The starting design is a nanobody modelled against a glyoxalase family protein from Pseudomonadota, where it lies across several strands and their neighbouring loops. Every structure and outcome here is computed, and none comes from a binding experiment.

Target sequence: MTLSIRTHGIILGTENYEACVAFYRDVIGLPVWYDKGHLVCLRFGDGYLMIESGGVARNGRKAQSENPTMLRFNVTDVDQAAEALIAKGVTVDVTRFDWGTVGTFVDPDGNACELKDADDPYFQR

Starting nanobody: QVQLQESGGGLVQAGGSLRLSCAASGRSIIDYNMGWFRQAPGKEREFVAAVRAGSGITYNADSVKGRFTISRDNAKNTVSLQMNSLKPEDTAVYYCAADDGWFLGVSAFAYWGQGTQVTVSS

The predicted pose of the binder on its target:
Amino acid sequence: MTLSIRTHGIILGTENYEACVAFYRDVIGLPVWYDKGHLVCLRFGDGYLMIESGGVARNGRKAQSENPTMLRFNVTDVDQAAEALIAKGVTVDVTRFDWGTVGTFVDPDGNACELKDADDPYFQR
Amino acid sequence: QVQLQESGGGLVQAGGSLRLSCAASGRSIIDYNMGWFRQAPGKEREFVAAVRAGSGITYNADSVKGRFTISRDNAKNTVSLQMNSLKPEDTAVYYCAADDGWFLGVSAFAYWGQGTQVTVSS
């Protein structure tokens, strides 16, 4: 049996709910799809990112064992996007690997986020 | 708690090779990502190479692509950096680092060695 998947989404459980909503809505700039008061669903490319209470925050970044998932934001220009986030007070670490450049940062709960070039050859198939 | 000590630095001619070693003590590195970073005078510390805990997948900076190879030996509690085809621009203090997070950039690593000088003469 093959599932017929119509869309995709991520539900992010958060301890610092209001800070995380403000981060993804206002700093990252994801449009609000709907807001039920106890959760917010944001548009995220062709899918959605739902922010909900119920996570565990850490100061700084979480260990990979606590946060094995990374939110990747594919952008036109990683350096330009990193500069825009830095101007909004986000600490972004730009690393140039032999396969490409990424900009890494965390949300207010310490969850892993990453900027990556949308024009990477692996995405141009 | 994990303590890191680099060795193997020195003076080498352009085109030559050098192997750095990092000895860890206090704790096993088996659960840590291990990395090499470098800092030239007047520049910020930059990523050189890393190897993941568990999977052992390696990552290299674009600037050292094809020339440097990181390896880890969990039984000896060491990590090494084989540097080939060295260039004057590789001149820097090289640092070993460890962390258990997801990111591999310079700001991600919690534990650092004191560094070893590598000088590449033309």

Residues are numbered sequentially along each chain, without an antibody numbering scheme. The binder's CDR3 loop supplies much of the interface. Its Trp102 and Phe103 rest on a largely nonpolar patch around target Met70 and Ala112. Its Asp99 forms a salt bridge with target Arg61, while its Asp100, Val106, Ser107 and Ala108 make hydrogen bonds through their backbones.

The framework and CDR2 also take part. Binder Phe47 and Tyr59 lie against target Phe97, and binder Asn60 and Asp62 pair backbone to backbone with target Asp98 and Arg96, respectively. Each trial edits the working design, meaning the best so far, which at first is this nanobody.

Is the variant with R52S and D100N a stronger or weaker binder than the working design?

Much weaker, by prediction, so neither edit stays. In the binder, Arg52 of CDR2 hydrogen-bonds to target Gln64, and Asp100 of CDR3 pairs with that residue's backbone. Serine lacks arginine's reach, and asparagine removes aspartate's charge. The variant has no reliable placement on the target, and either edit could be responsible.

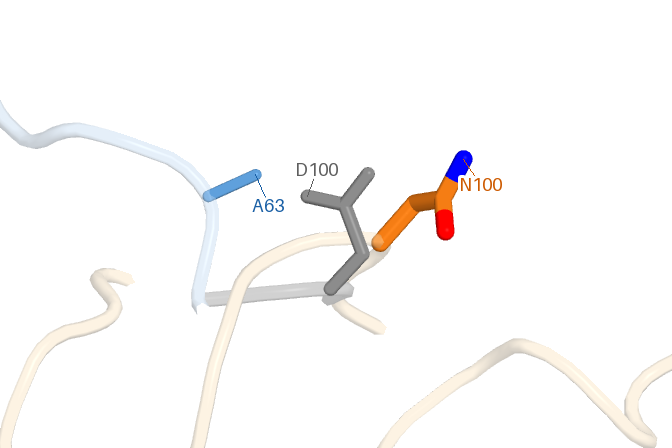
D100N near target Ala63, with the variant laid onto the earlier pose, the old side chain gray, the new one orange and the target's residues blue. Each close-up shows one of several predicted models, with close polar atoms joined by dashes; the discussion ignores those that don't recur across predictions.

Tighter or looser binding after A108L?

Looser, in the model, and the alanine remains. Binder Ala108 in CDR3 hydrogen-bonds to target Arg61 through its backbone. Leucine could in principle do the same, but the variant cannot be placed with confidence. Its extra bulk may be hard to fit where the loop runs so close to the target.

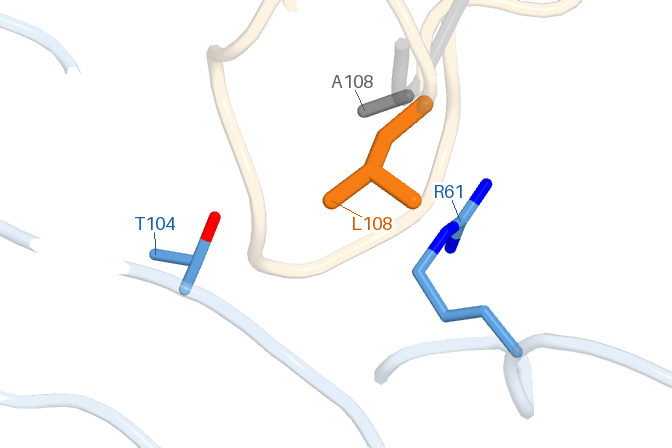
A108L beside target Arg61 and Thr104.

D100Y with G101Q: keep or toss, binding-wise?

Toss; predicted binding worsens sharply. Binder Asp100 pairs with the backbone of target Gln64, while binder Gly101 just brushes target Lys62, Ala63 and Gln64. Larger side chains at both positions may crowd or reshape this stretch of CDR3. No dependable pose emerges to show which edit matters more.

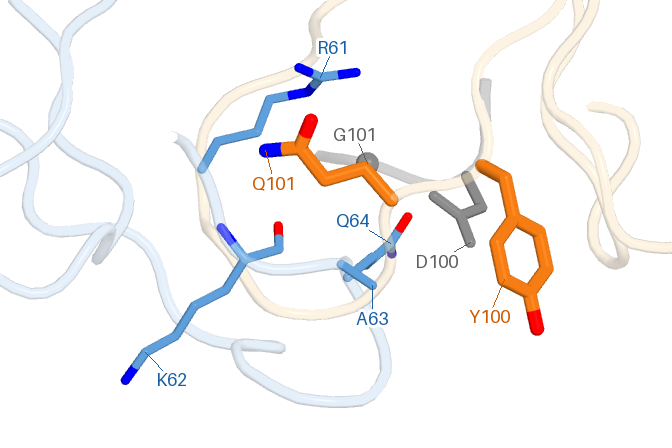
D100Y and G101Q laid onto the earlier pose, near target Arg61, Lys62, Ala63 and Gln64.

Do W102Y and S107K make a stronger or weaker binder?

A far weaker one is predicted, and both are dropped. Binder Trp102 lies against target Gln64, Met70 and Ala112, and binder Ser107 hydrogen-bonds to target Asp93. Tyrosine offers a smaller ring system, and lysine, though opposite in charge to aspartate, is much longer than serine. Either change could spoil the fit of CDR3, but the new contacts are too uncertain to read.

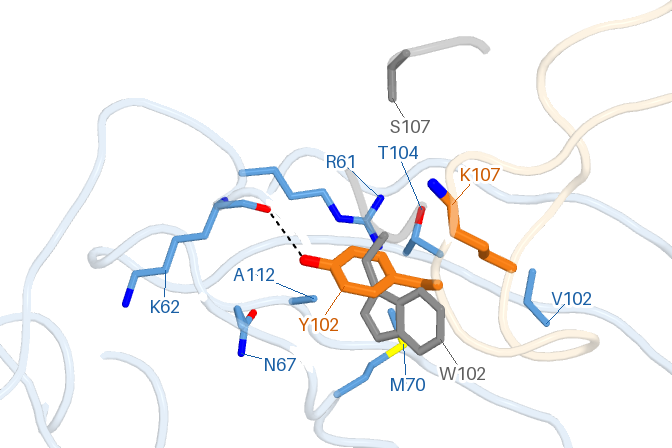
W102Y and S107K among target residues including Arg61, Met70, Thr104 and Ala112.

Does D99W leave binding tighter or looser?

Much looser, as computed, so Asp99 stays. The edit replaces the binder's salt-bridge partner for target Arg61 with a large neutral ring system, and no convincing complex results. The aspartate may matter for its charge, for its fit at the start of CDR3, or both.

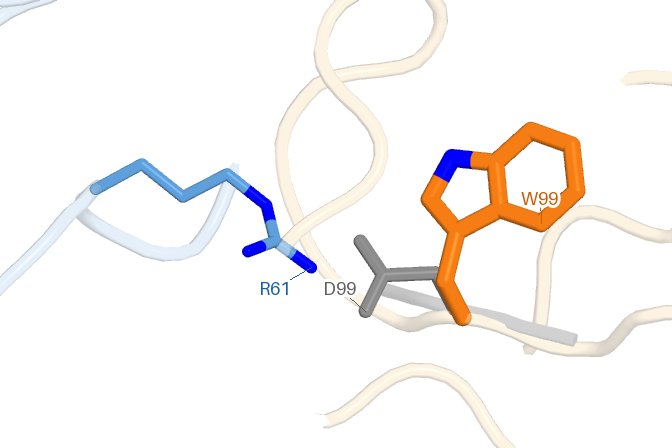
D99W overlaid on the earlier pose, beside target Arg61.

W102Q together with F103W: keep or toss?

Toss; modelled binding falls steeply. Binder Trp102 and Phe103 share the patch at target Met70 and Ala112, with the phenylalanine also reaching target Thr104, Phe105 and Val106. Glutamine gives up aromatic surface at one position, while tryptophan needs more room at the next. Without a trustworthy pose or separate edits, these possible costs cannot be told apart.

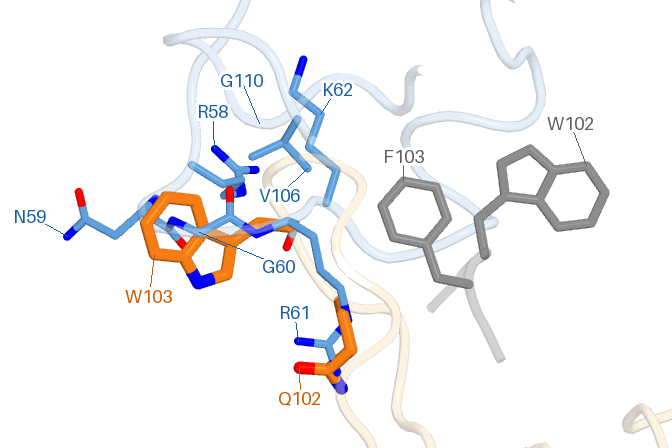
W102Q and F103W laid onto the earlier pose, with target residues including Arg61, Lys62 and Val106.

Is the F103P variant stronger or weaker than the working design?

Weaker, the prediction says, and it is set aside. Proline removes the ring that binder Phe103 lays against the target's strands, and it also constrains the CDR3 backbone. Lost packing and an altered loop are both plausible causes, though the variant's position on the target is unresolved.

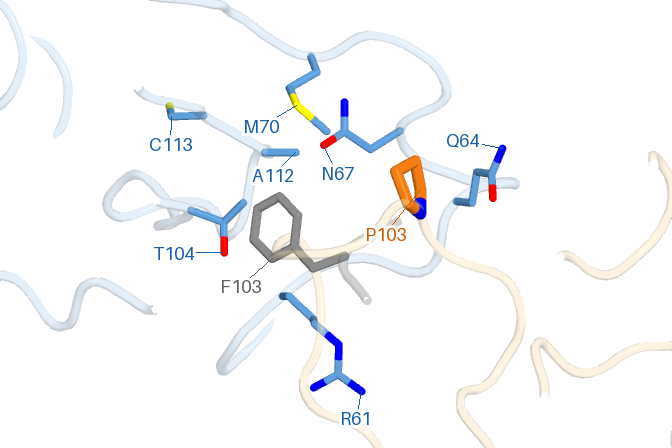
F103P on the earlier pose, with target residues including Met70, Thr104 and Ala112.

Tighter or looser after D99L?

Far looser, by prediction, so the edit is discarded. Leucine is closer in shape to binder Asp99 than tryptophan is, yet it too leaves no reliable pose. This suggests that bulk alone is not the problem, and that the acidic group near target Arg61 contributes something.

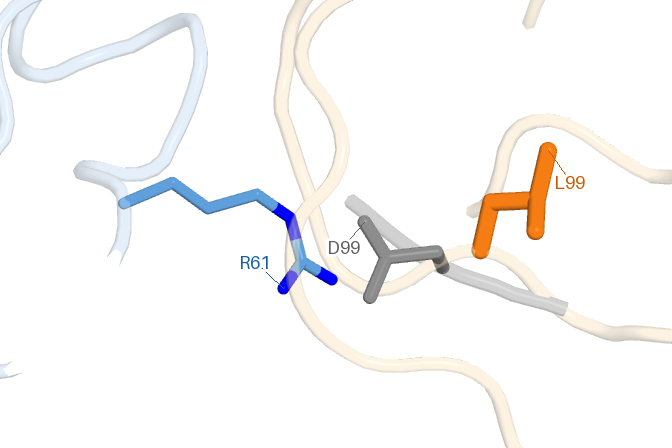
D99L superimposed on the earlier pose, next to target Arg61.

G101S: keep or toss, as far as binding goes?

Either would do, since predicted binding is about the same, and the working design retains glycine. Binder Gly101 only grazes the target loop from Lys62 to Gln64, whereas serine rests against target Arg61. A small side chain appears to fit here, but its new contact brings no clear benefit.

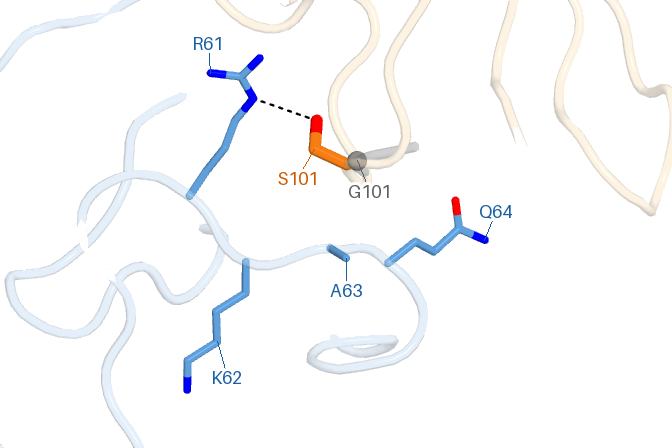
G101S with target Arg61, Lys62, Ala63 and Gln64.

Is the variant with Y59E and F103L a stronger or weaker binder?

Stronger, in the model, and it becomes the working design. In CDR2, Glu59 maintains the tyrosine's contact with target Phe97 and adds a hydrogen bond to target Trp99, whose ring NH is a suitable partner for a carboxylate. In CDR3, Leu103 still covers target Met70, Thr104 and Ala112, but gives up target Phe105 and Val106.

Nearby, binder Leu104 now meets target Phe97, and binder Ser107 loses its packing against target Asp93 while keeping its hydrogen bonds. The gain could come from either edit or from both.

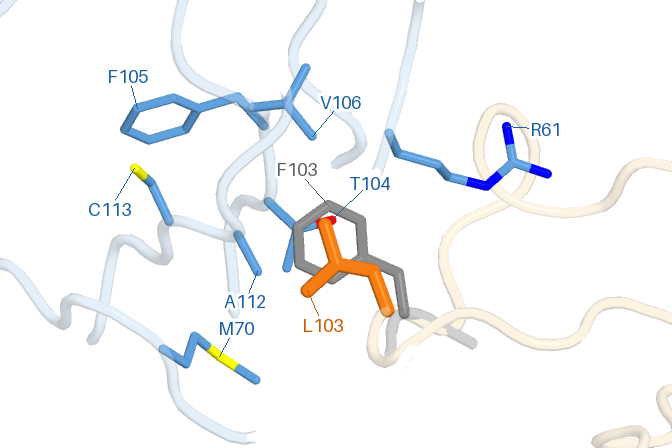
F103L with target residues including Met70, Thr104, Phe105, Val106 and Ala112.

Is binding tighter or looser with L103I?

Much looser, as modelled, so leucine stays. Binder Leu103 sits on target Met70, Thr104 and Ala112, whereas the isoleucine variant finds no clear placement. The side chains are equal in size, but isoleucine branches closer to the backbone. Shape therefore seems to matter here as well as nonpolar character.

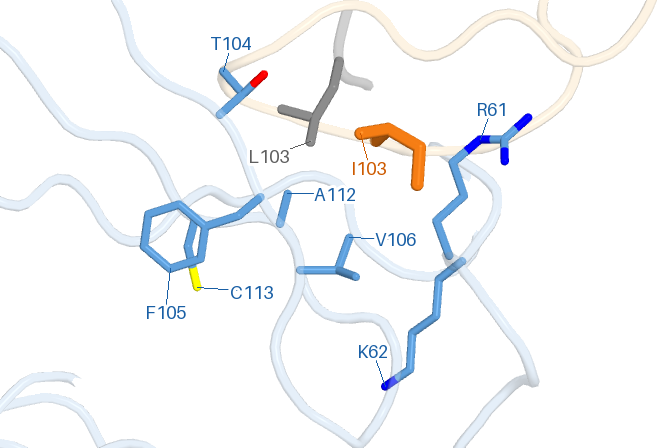
L103I laid onto the earlier pose, near target residues including Thr104, Val106 and Ala112.

Keep or toss S107A?

Toss; computed binding is far worse. Binder Ser107 hydrogen-bonds to target Asp93 through both its backbone and its side chain. Alanine preserves the backbone bond but has no hydroxyl to offer the carboxylate. That missing bond is the likely reason so small an edit costs so much.

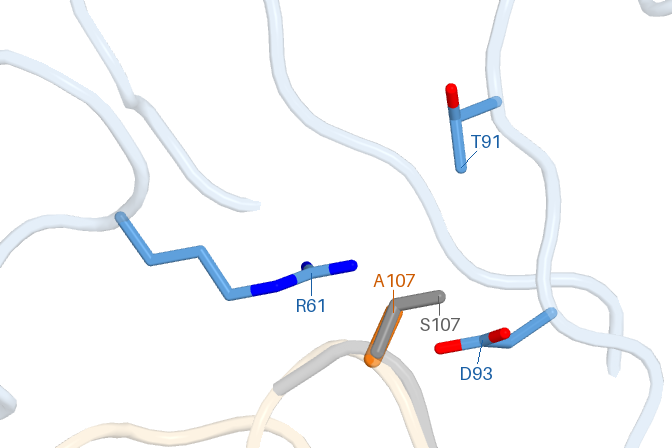
S107A with target Arg61, Thr91 and Asp93.

Does F109P give a stronger or weaker binder than the working design?

A much weaker one, by prediction, and the edit is dropped. Binder Phe109 has no consistent contact with the target. With proline there, the nanobody adopts a different pose, in which the new residue just skims target Arg61. The phenylalanine may support the shape of CDR3, or proline may bend the loop unfavorably.

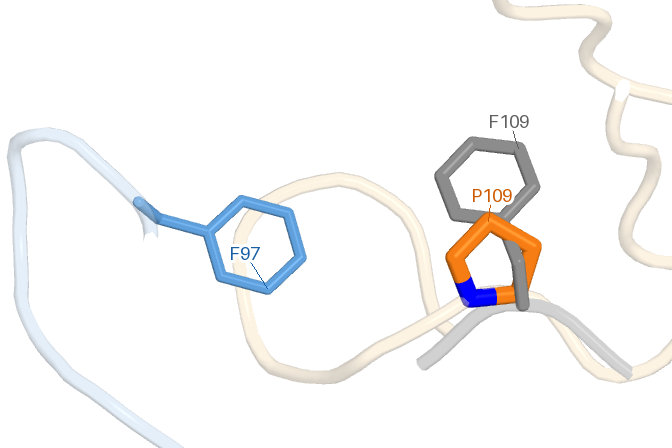
F109P with target Phe97, the old binder laid onto the new pose.

Tighter or looser binding after G105H?

Far looser is the prediction, so glycine remains. Binder Gly105 in CDR3 passes lightly over target Asp93, Thr95 and Thr104, and the histidine variant has no well-defined pose. There may be too little room for a ring above these strands, or the loop may need glycine's backbone freedom.

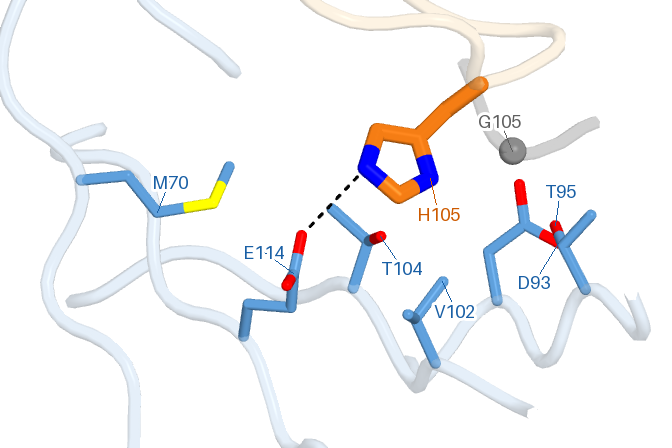
G105H among target residues including Asp93, Thr95 and Thr104.

A110R: keep or toss, binding-wise?

Keep; predicted binding improves, and Arg110 joins Glu59 and Leu103 in the working design. Binder Ala110, late in CDR3, makes only glancing contact with target Arg61. Its replacement puts a positive charge near that positive residue, which would ordinarily be unfavorable. The contacts do not explain the gain.

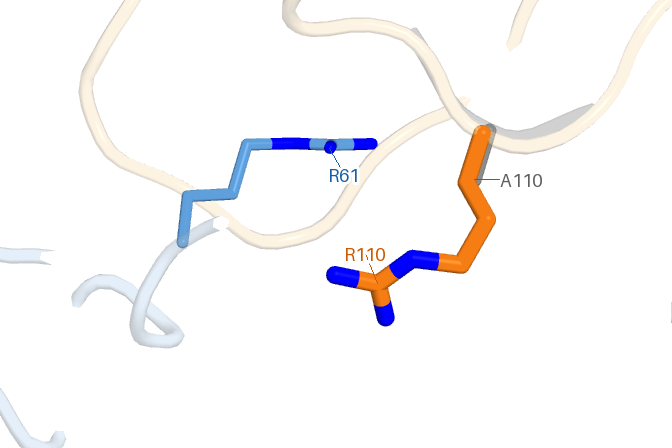
A110R next to target Arg61.

Is the G54R variant a stronger or weaker binder?

Stronger, as computed, and the edit is carried forward. Neither glycine nor arginine at this CDR2 position holds a lasting contact with the target. Elsewhere, the backbone of binder Ser107 gains a hydrogen bond to target Arg61, which loses its salt bridge with binder Asp99 and is no longer close to binder Arg110. That rearrangement may help, but how the edit would cause it is unclear.

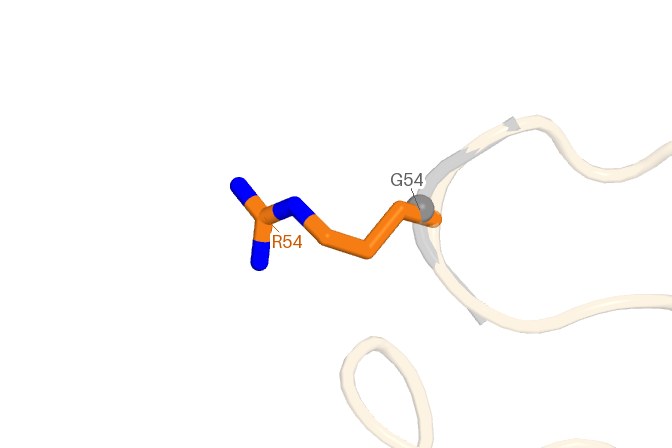
G54R, with no target residue close enough to be drawn.

Does D99A make binding tighter or looser?

Much looser, in the model, and the aspartate is retained. By now binder Asp99 only brushes target Arg61, yet the alanine variant cannot be reliably positioned. With tryptophan, leucine and alanine all faring poorly, the salt bridge alone seems an insufficient explanation. The aspartate may help organize CDR3 or balance nearby positive charge.

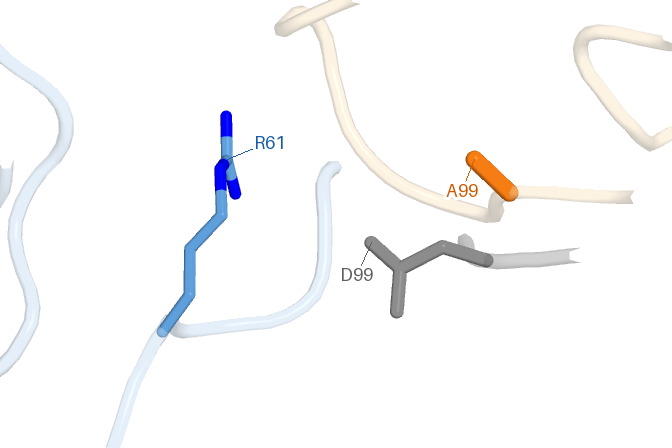
D99A beside target Arg61.

G101I with G105N: keep or toss?

Toss; expected binding drops a long way. Binder Gly101 lightly touches the target loop around Ala63, and binder Gly105 skims the strands near target Asp93 and Thr104. Both edits add bulk and restrict the backbone, and no credible pose results. This fits a need for small residues in these parts of CDR3, although neither edit can be blamed alone.

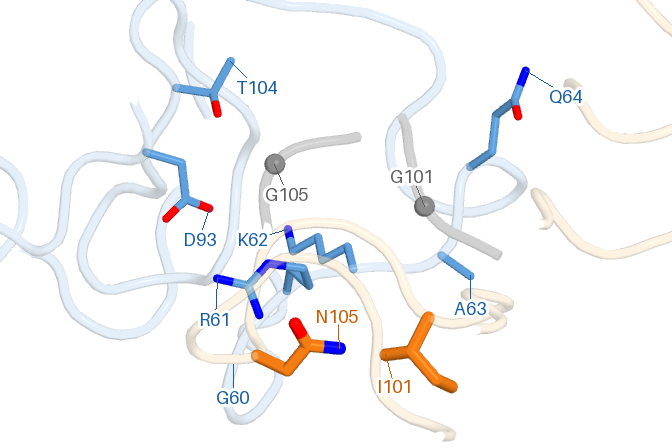
G101I and G105N on the earlier pose, with target residues including Lys62, Ala63, Gln64, Asp93 and Thr104.

Which design comes out best overall?

The nanobody carrying G54R, Y59E, F103L and A110R does. It is predicted to bind far better than the starting design, with moderate confidence in the modelled interface.

Final sequence: QVQLQESGGGLVQAGGSLRLSCAASGRSIIDYNMGWFRQAPGKEREFVAAVRARSGITENADSVKGRFTISRDNAKNTVSLQMNSLKPEDTAVYYCAADDGWLLGVSAFRYWGQGTQVTVSS

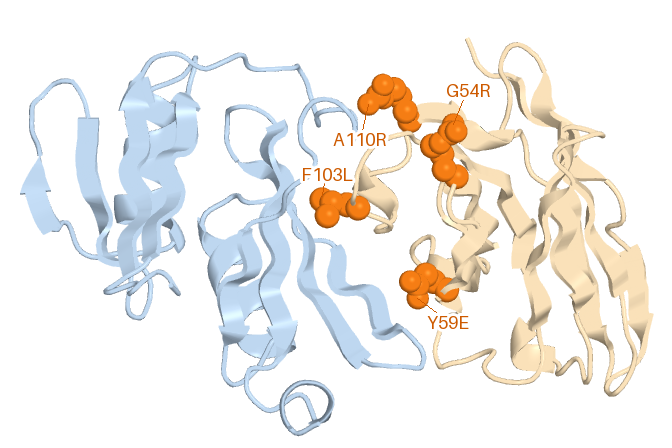
The whole final complex, with the target pale blue, the binder pale orange and the side chains that differ from the start as orange spheres.

What does this target want from a binder?

The predictions favor a CDR3 that covers the patch around target Met70 with well-fitted nonpolar side chains. In the binder, that means leucine at 103, where phenylalanine also serves, and tryptophan at 102, although the latter is only ever replaced alongside another edit. They also favor serine at binder position 107 to bond with target Asp93, aspartate at 99, glycine at 105, and glycine or serine at 101. Binder Asp100 supplies backbone pairing with target Gln64.

Along the target stretch from Thr95 to Trp99, the favored design combines packing by binder Phe47 with backbone bonds from binder Asn60 and Asp62. Binder Glu59 adds a hydrogen bond there, though its benefit is seen only together with Leu103. Arginines at binder positions 54 and 110 improve predicted binding without an evident favorable contact of their own.

The predictions argue against nonpolar replacements at binder position 99, isoleucine at 103, proline at 103 or 109, added bulk at 105 or 108, and loss of the hydroxyl at 107. Even CDR3 residues that hardly touch this target can be costly to change.